The target is acyl carrier protein from a Pseudomonadota bacterium.

Target sequence: MTVKPTESDLRQLIAGVVNREIGLLTPETSLQDALCIDSIDVLRLLAAAEQRYGIHIADEEMVELRCYGDLLGLLGIRTPEPVS

Starting minibinder sequence: SMSPAGRRAMIELEKAYKTAKRPESSPEEIREAIKDFAMALRKFILELIRKGKSEKAAERLDELLEELKENRDDPKAAIEILEAILEVLKTVDQ

Computed backbone of the complex, before any changes:
Amino acid sequence: MTVKPTESDLRQLIAGVVNREIGLLTPETSLQDALCIDSIDVLRLLAAAEQRYGIHIADEEMVELRCYGDLLGLLGIRTPEPVS
Amino acid sequence: SMSPAGRRAMIELEKAYKTAKRPESSPEEIREAIKDFAMALRKFILELIRKGKSEKAAERLDELLEELKENRDDPKAAIEILEAILEVLKTVDQ
């Protein structure tokens, strides 16, 4: 029913939602600018993540989210090495 | 009746509209009112997306919101865009 949030699965979700190949994503990557999508598509991505991972993200967190690292943190996805 | 997110968006729309129409408002006051409205409207758009409702209206609201941000330094343009947003919001609240 729900899927454990992992970086690999999240990247597949992003690619499916934007319906195109995505490039390298770093924590600083702007979701809207780097993915070349409208602001509403960012909201669509986040809502799809809510459904896929069986979570609820507060509205304030959803609308204020800017970069990939913010999304990783929100989903509790750990990177292989911490970034200082 | 309208959801809490929709009511908040309407409240912030009225504030931004009044601020933009006041001759005494500074550009900074207008920009801040537009920023507050933009956040409230984005939350309402998110609600529409989550419910799978009014997708064309959600897209139109997002387009108008982007246009509003681009015209935040032109009070007359901002007022016209806010009026257009109000008209779309009326169609969703039926």

All structures here are computed, and the effects on binding are predictions that no experiment has checked.

Round 1 makes four replacements in the starting binder: R to E at position 8, K to D at position 43, R to D at position 50 and D to E at position 62. The set is predicted to be severely damaging, and no reliable complex emerges. In the starting design, K43 and R50 on helix 2 form salt bridges, the former with target E60 and the latter with target E50 and D59. Binder D62 hydrogen-bonds to target S39, while R8 has no steady partner. Placing acids opposite an acidic patch probably causes repulsion, though no single replacement can be blamed.

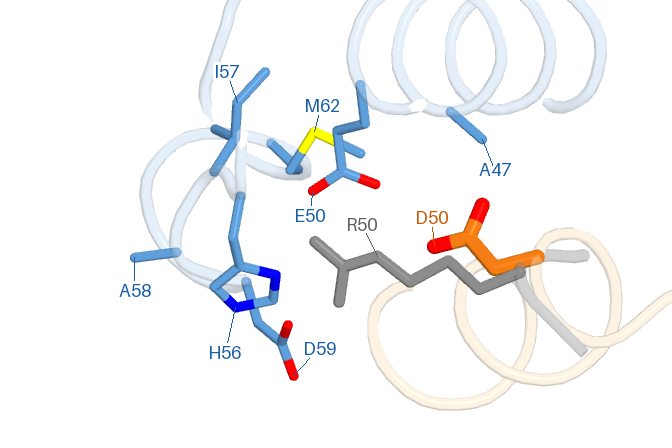
R to D at position 50, overlaid on the earlier pose, with the old side chain gray, the new one orange and target residues including E50, I57 and D59 blue. In every panel, a dashed line is a polar contact in that particular model; only those that persist from model to model count as bonds in the text.

Round 2 tries K to A at position 43, which is predicted to be tolerated, with no real change. Alanine gives up the salt bridge to target E60 and only grazes target D59 and M62. Nearby, binder L46 shifts from target D59 to A47, and binder R42 loses its hydrogen bond to target S39. The lysine's bridge appears dispensable, but the starting design remains the running best.

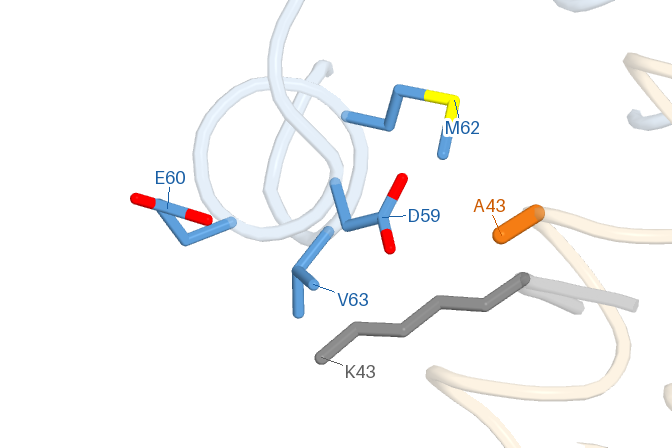
K to A at position 43, with target D59, E60, M62 and V63.

In round 3, R to H at position 50 is predicted to be highly damaging. The arginine pairs with target E50 and D59 and hydrogen-bonds to the backbone of target I57; with histidine, the binder cannot be placed with confidence. Histidine is shorter and mostly neutral, so it probably lacks the reach and charge this site favors.

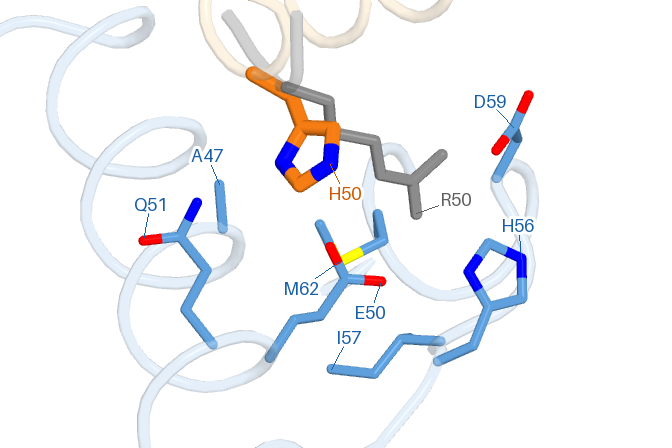
R to H at position 50, superposed on the earlier pose beside target E50, I57 and D59.

Round 4 combines M to E at position 39, K to E at position 43, L to I at position 46 and R to K at position 50. Together they are predicted to be very damaging, leaving the binding mode uncertain. All lie on binder helix 2, where M39 rests against target V63 and L46 against target L43, D59 and M62. Added negative charge near target E60, or a differently branched side chain at position 46, could be responsible, but the effects cannot be separated.

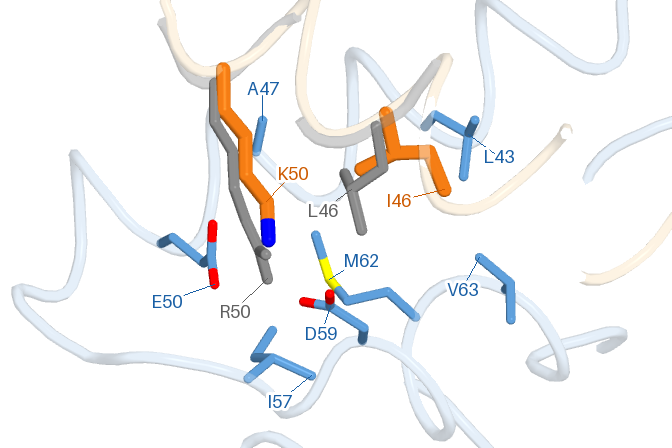
R to K at position 50 and L to I at position 46, laid over the earlier pose with target L43, E50, D59 and M62.

Round 5 brings M to E at position 39, K to A at position 43, D to G at position 62 and E to D at position 66. This combination is predicted to be advantageous and becomes the running best. On helix 3, binder E66 has no steady contact, whereas the shorter D66 hydrogen-bonds to target Q32 and S39, including the serine's backbone. Binder K69 also gains a bond to target Q32. Glycine at position 62 surrenders the aspartate's hold on target S39 and I40, binder E39 still leans on target V63, and A43 makes only light contact. The new polar network plausibly explains the gain, although position 66 is not changed in isolation.

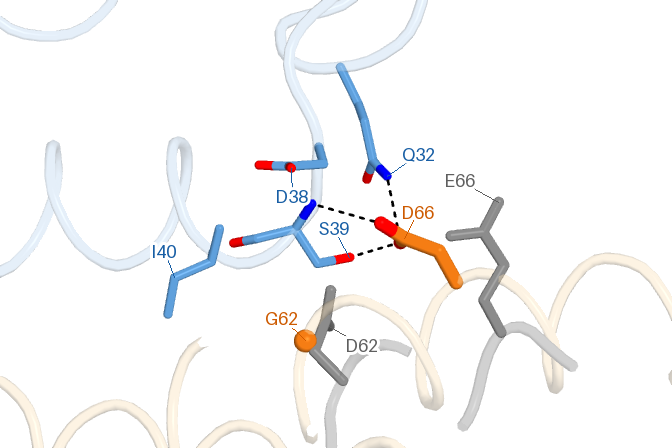
E to D at position 66 and D to G at position 62, with target Q32, D38, S39 and I40.

D to N at position 93, in round 6, is predicted to be tolerated and essentially neutral. Neither side chain engages the target from this spot on helix 4, which fits the lack of effect. The replacement is not kept.

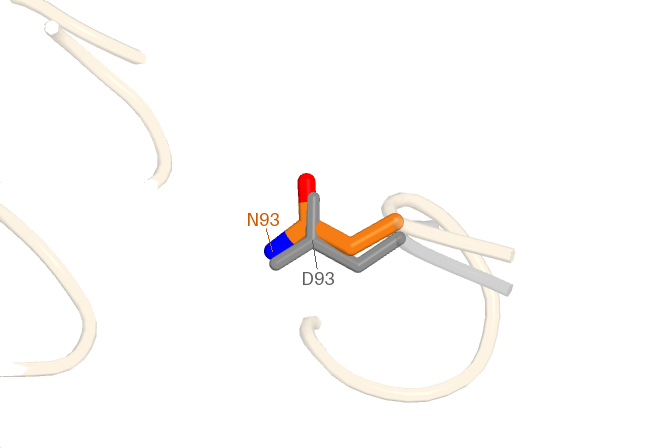
D to N at position 93, with no target residue near enough to draw.

Round 7 tests K to R at position 69, and the prediction is that it is tolerated, without a clear gain. The helix 3 lysine hydrogen-bonds to target Q32 and S39, while arginine forms a salt bridge with target D33 instead. One polar arrangement seems to offset the other, and the running best keeps lysine.

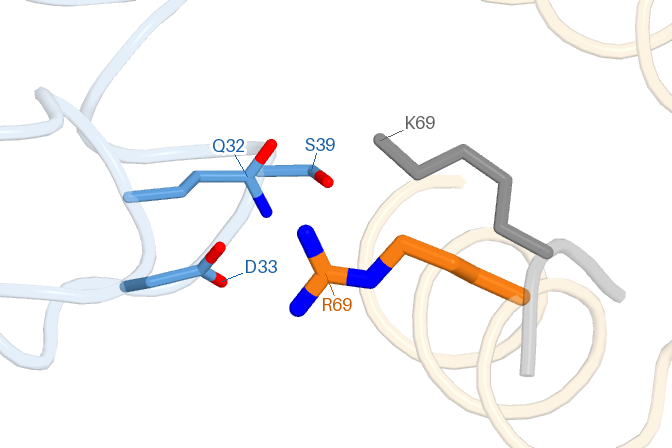
K to R at position 69, near target Q32, D33 and S39.

Round 8 introduces A to F at position 43, I to E at position 49, A to L at position 58 and E to I at position 59. The group is predicted to be severely damaging and yields no trustworthy placement. In the running best, I49 sits against target I40, L43 and R44, while the other three residues only brush the target. Putting a charge against that largely nonpolar surface may be costly, and the bulkier residues at positions 43 and 58 may crowd the interface. The individual contributions are unknown.

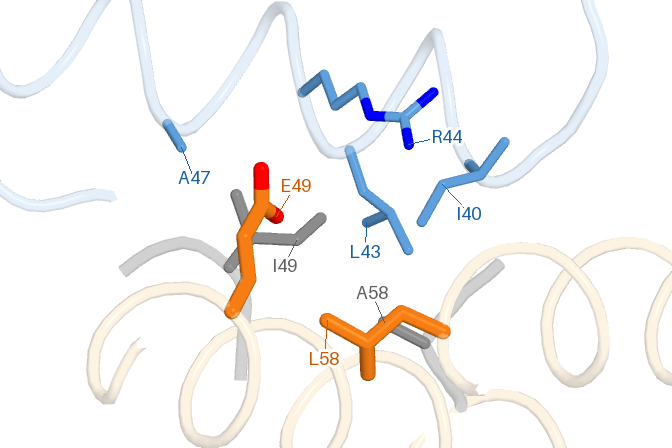
I to E at position 49 and A to L at position 58, overlaid on the earlier pose with target I40, L43, R44 and A47.

For round 9, the replacement is R to I at position 50, predicted to be strongly damaging. Arginine in the running best bridges to target E50 and bonds to the backbone of target I57. An isoleucine side chain can do neither, which probably explains why no convincing complex is found.

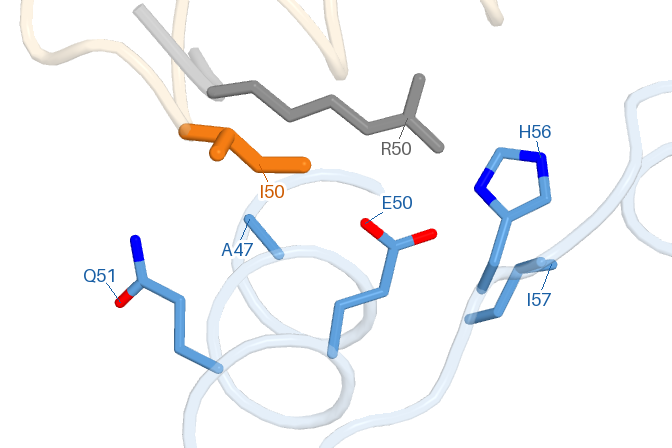
R to I at position 50, with target A47, E50 and I57.

Round 10 changes L to K at position 46 and is predicted to be highly damaging. The leucine nestles among target L43, A47 and M62. Lysine leaves target L43 and reaches for target E50 and the I57 backbone, while binder R50 loses its own bond to that backbone and binder D66 loses its bond to target Q32. The new salt bridge apparently cannot repay the cost of putting a charge in a hydrophobic site and disturbing existing partners.

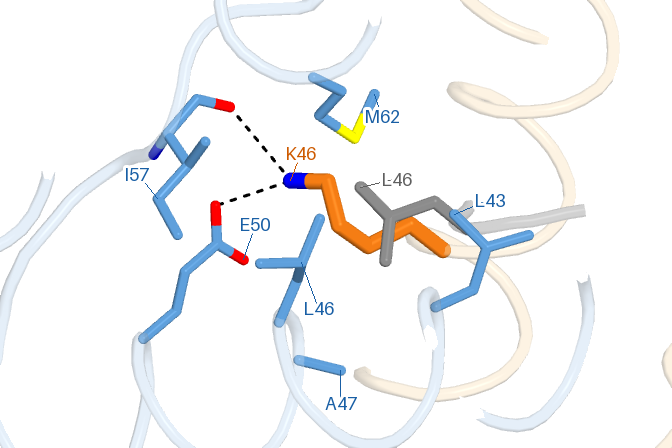
L to K at position 46, among target L43, L46, A47, E50, I57 and M62.

In round 11, D to N at position 66 is predicted to be very damaging. Aspartate bonds to target Q32 and to both the side chain and backbone of target S39, whereas the asparagine variant has no well-defined position on the target. The two residues are similar in size, so the charged carboxylate, a stronger hydrogen-bond acceptor, seems to matter.

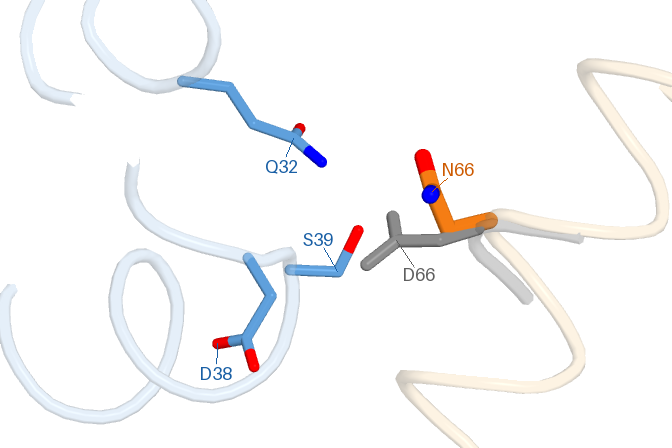
D to N at position 66, superposed on the earlier pose with target Q32, D38 and S39.

R to L at position 50 follows in round 12 and is predicted to be severely damaging. No dependable complex is modeled, and leucine has no polar group to take over arginine's links to target E50 and the I57 backbone. Taken with histidine and isoleucine, this suggests that the site needs a positive charge on a long side chain.

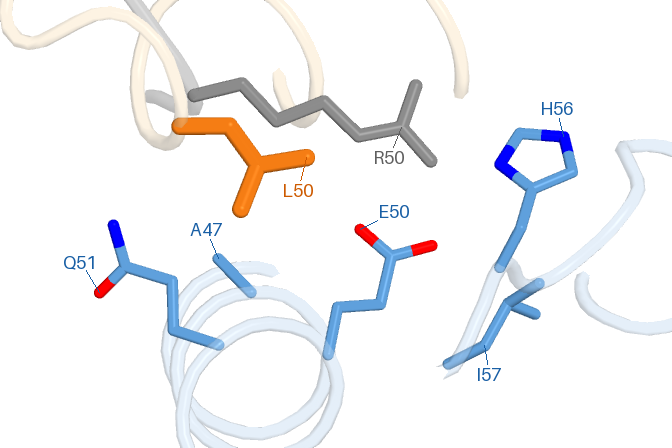
R to L at position 50, beside target A47, E50 and I57.

Round 13 makes the replacement A to K at position 5, which is predicted to be advantageous and joins the running best. Alanine on helix 1 makes no lasting contact, but lysine forms a salt bridge with target D59. Its length and charge probably let it use an acid that binder R50 no longer pairs with after round 5.

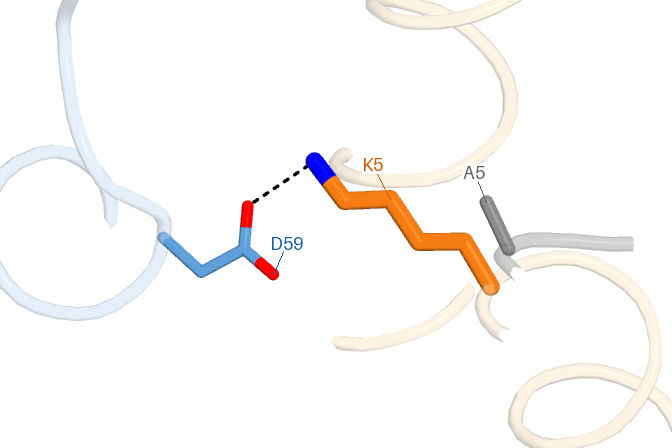
A to K at position 5, with target D59.

With I to N at position 49, round 14 is predicted to be strongly damaging. Isoleucine covers target I40, L43 and R44, and the variant cannot be reliably placed. Asparagine is smaller and polar, so the likely cause is lost hydrophobic contact, a reading that also fits the glutamate in round 8.

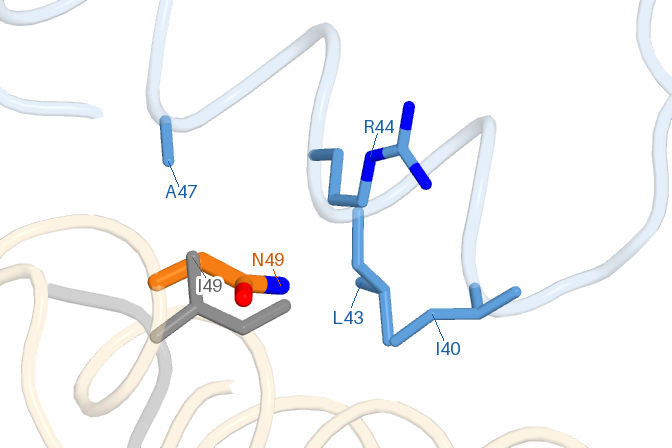
I to N at position 49, with target I40, L43, R44 and A47.

Round 15 tries R to K at position 50 alone. It is predicted to be advantageous and is carried into the running best. Lysine keeps the salt bridge with target E50 but drops the bond to the target I57 backbone. Meanwhile, binder R42 gains contact with target M62 and E64 and a hydrogen bond to the M62 backbone. The slimmer cation may let helix 2 settle more favorably while preserving the charge pair. The same replacement is part of round 4, so the loss there probably reflects its companions or the earlier background.

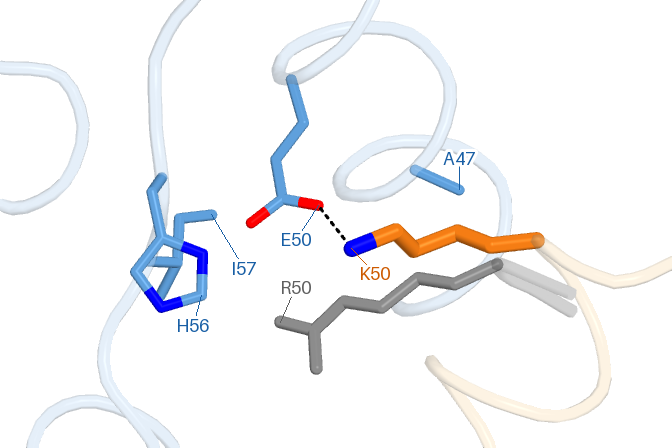
R to K at position 50, near target A47, E50, H56 and I57.

Round 16 applies L to K at position 46 to the updated running best, where it is again predicted to be highly damaging. Lysine reaches target E50 and the I57 backbone but abandons the leucine's contacts with target L43 and L46. Binder R42 also loses its hold on target M62 and E64. The same result in two backgrounds supports a need for nonpolar packing here.

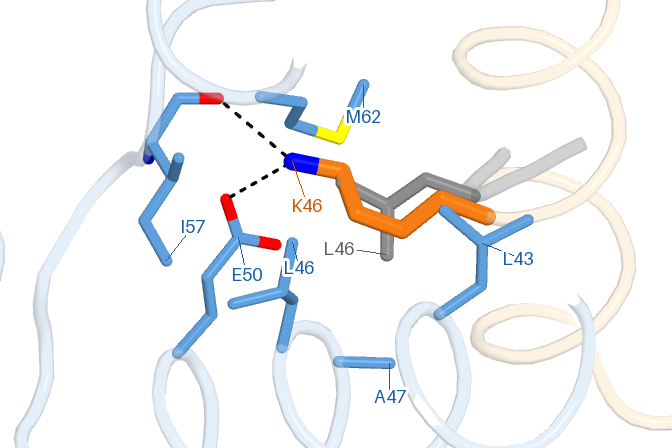
L to K at position 46, with target L43, L46, E50, I57 and M62.

Round 17 bundles K to A at position 5, A to K at position 43, K to R at position 50 and D to E at position 66. The bundle is predicted to be severely damaging, with no credible bound arrangement. It removes the lysine paired with target D59, reverses round 15 and lengthens the acid fitted against target S39. It also puts lysine where binder A43 touches target D59. All four restore starting residues, and several losses may add up, but their shares are unresolved.

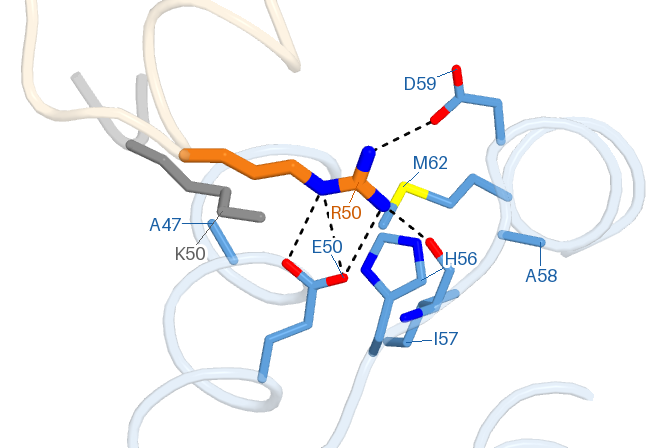
K to R at position 50, with target E50, I57, D59 and M62.

In round 18, R to V at position 42 is predicted to be very damaging. The helix 2 arginine lies along target L43, M62 and E64 and bonds to the M62 backbone. Valine touches target L43, M62 and V63 but cannot supply that bond. Elsewhere, binder K5 loses its bridge to target D59, binder L46 slips off target L43 and L46, and binder E39 approaches the like-charged target E60. The arginine may therefore help to align the wider interface.

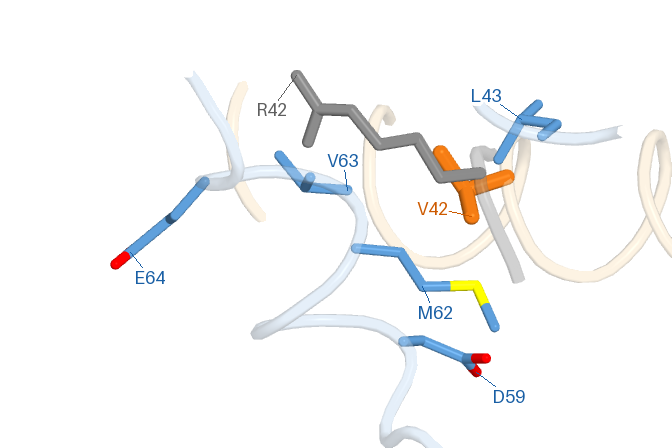
R to V at position 42, with target L43, M62, V63 and E64.

Round 19 tests R to M at position 42, predicted to be strongly damaging as well. Methionine retains contact with target L43 and M62, but not the backbone bond or the contact with target E64. That glutamate now pairs with binder K35 instead of K69, and binder E39 again nears target E60. A long nonpolar chain seems insufficient without arginine's charged, hydrogen-bonding tip, and R42 stays.

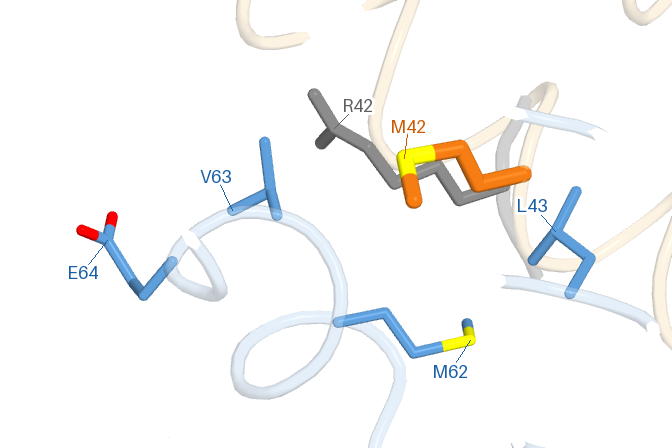
R to M at position 42, beside target L43, M62, V63 and E64.

The best design overall is the one from round 15, which has a confidently modeled interface and is predicted to be far better than the start. It carries A to K at position 5, M to E at position 39, K to A at position 43, R to K at position 50, D to G at position 62 and E to D at position 66.

Final sequence: SMSPKGRRAMIELEKAYKTAKRPESSPEEIREAIKDFAEALRAFILELIKKGKSEKAAERLGELLDELKENRDDPKAAIEILEAILEVLKTVDQ

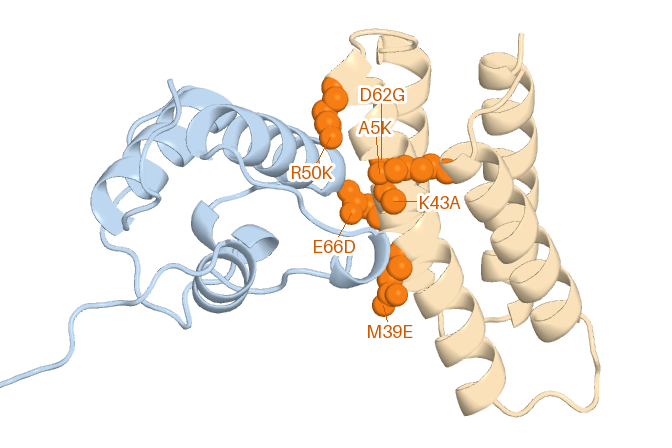
The whole final complex, with the target pale blue, the binder pale orange and the side chains that differ from the start as orange spheres.

The predictions favor a binder with a hydrophobic center on helix 2: leucine at position 46 against target L43, L46, A47 and M62, and isoleucine at position 49 against target I40, L43 and R44. Around it they favor long, positive side chains, with arginine at position 42 for the target M62 backbone, lysine ahead of arginine at position 50 for target E50, and lysine at position 5 for target D59. On helix 3, aspartate at position 66 is the preferred partner for target S39.

There is some freedom elsewhere, since position 69 accepts lysine or arginine, position 93 aspartate or asparagine, and position 43 lysine or alanine in the starting background. Binder E39 and G62 arrive only as part of a group, so their own value is unknown. The predictions argue against charged or polar residues at positions 46 and 49, neutral residues at position 50, nonpolar residues at position 42 and an amide at position 66. Acids at positions 43 and 50, facing the target's acidic patch, also look unfavorable, though that evidence comes only from combined replacements.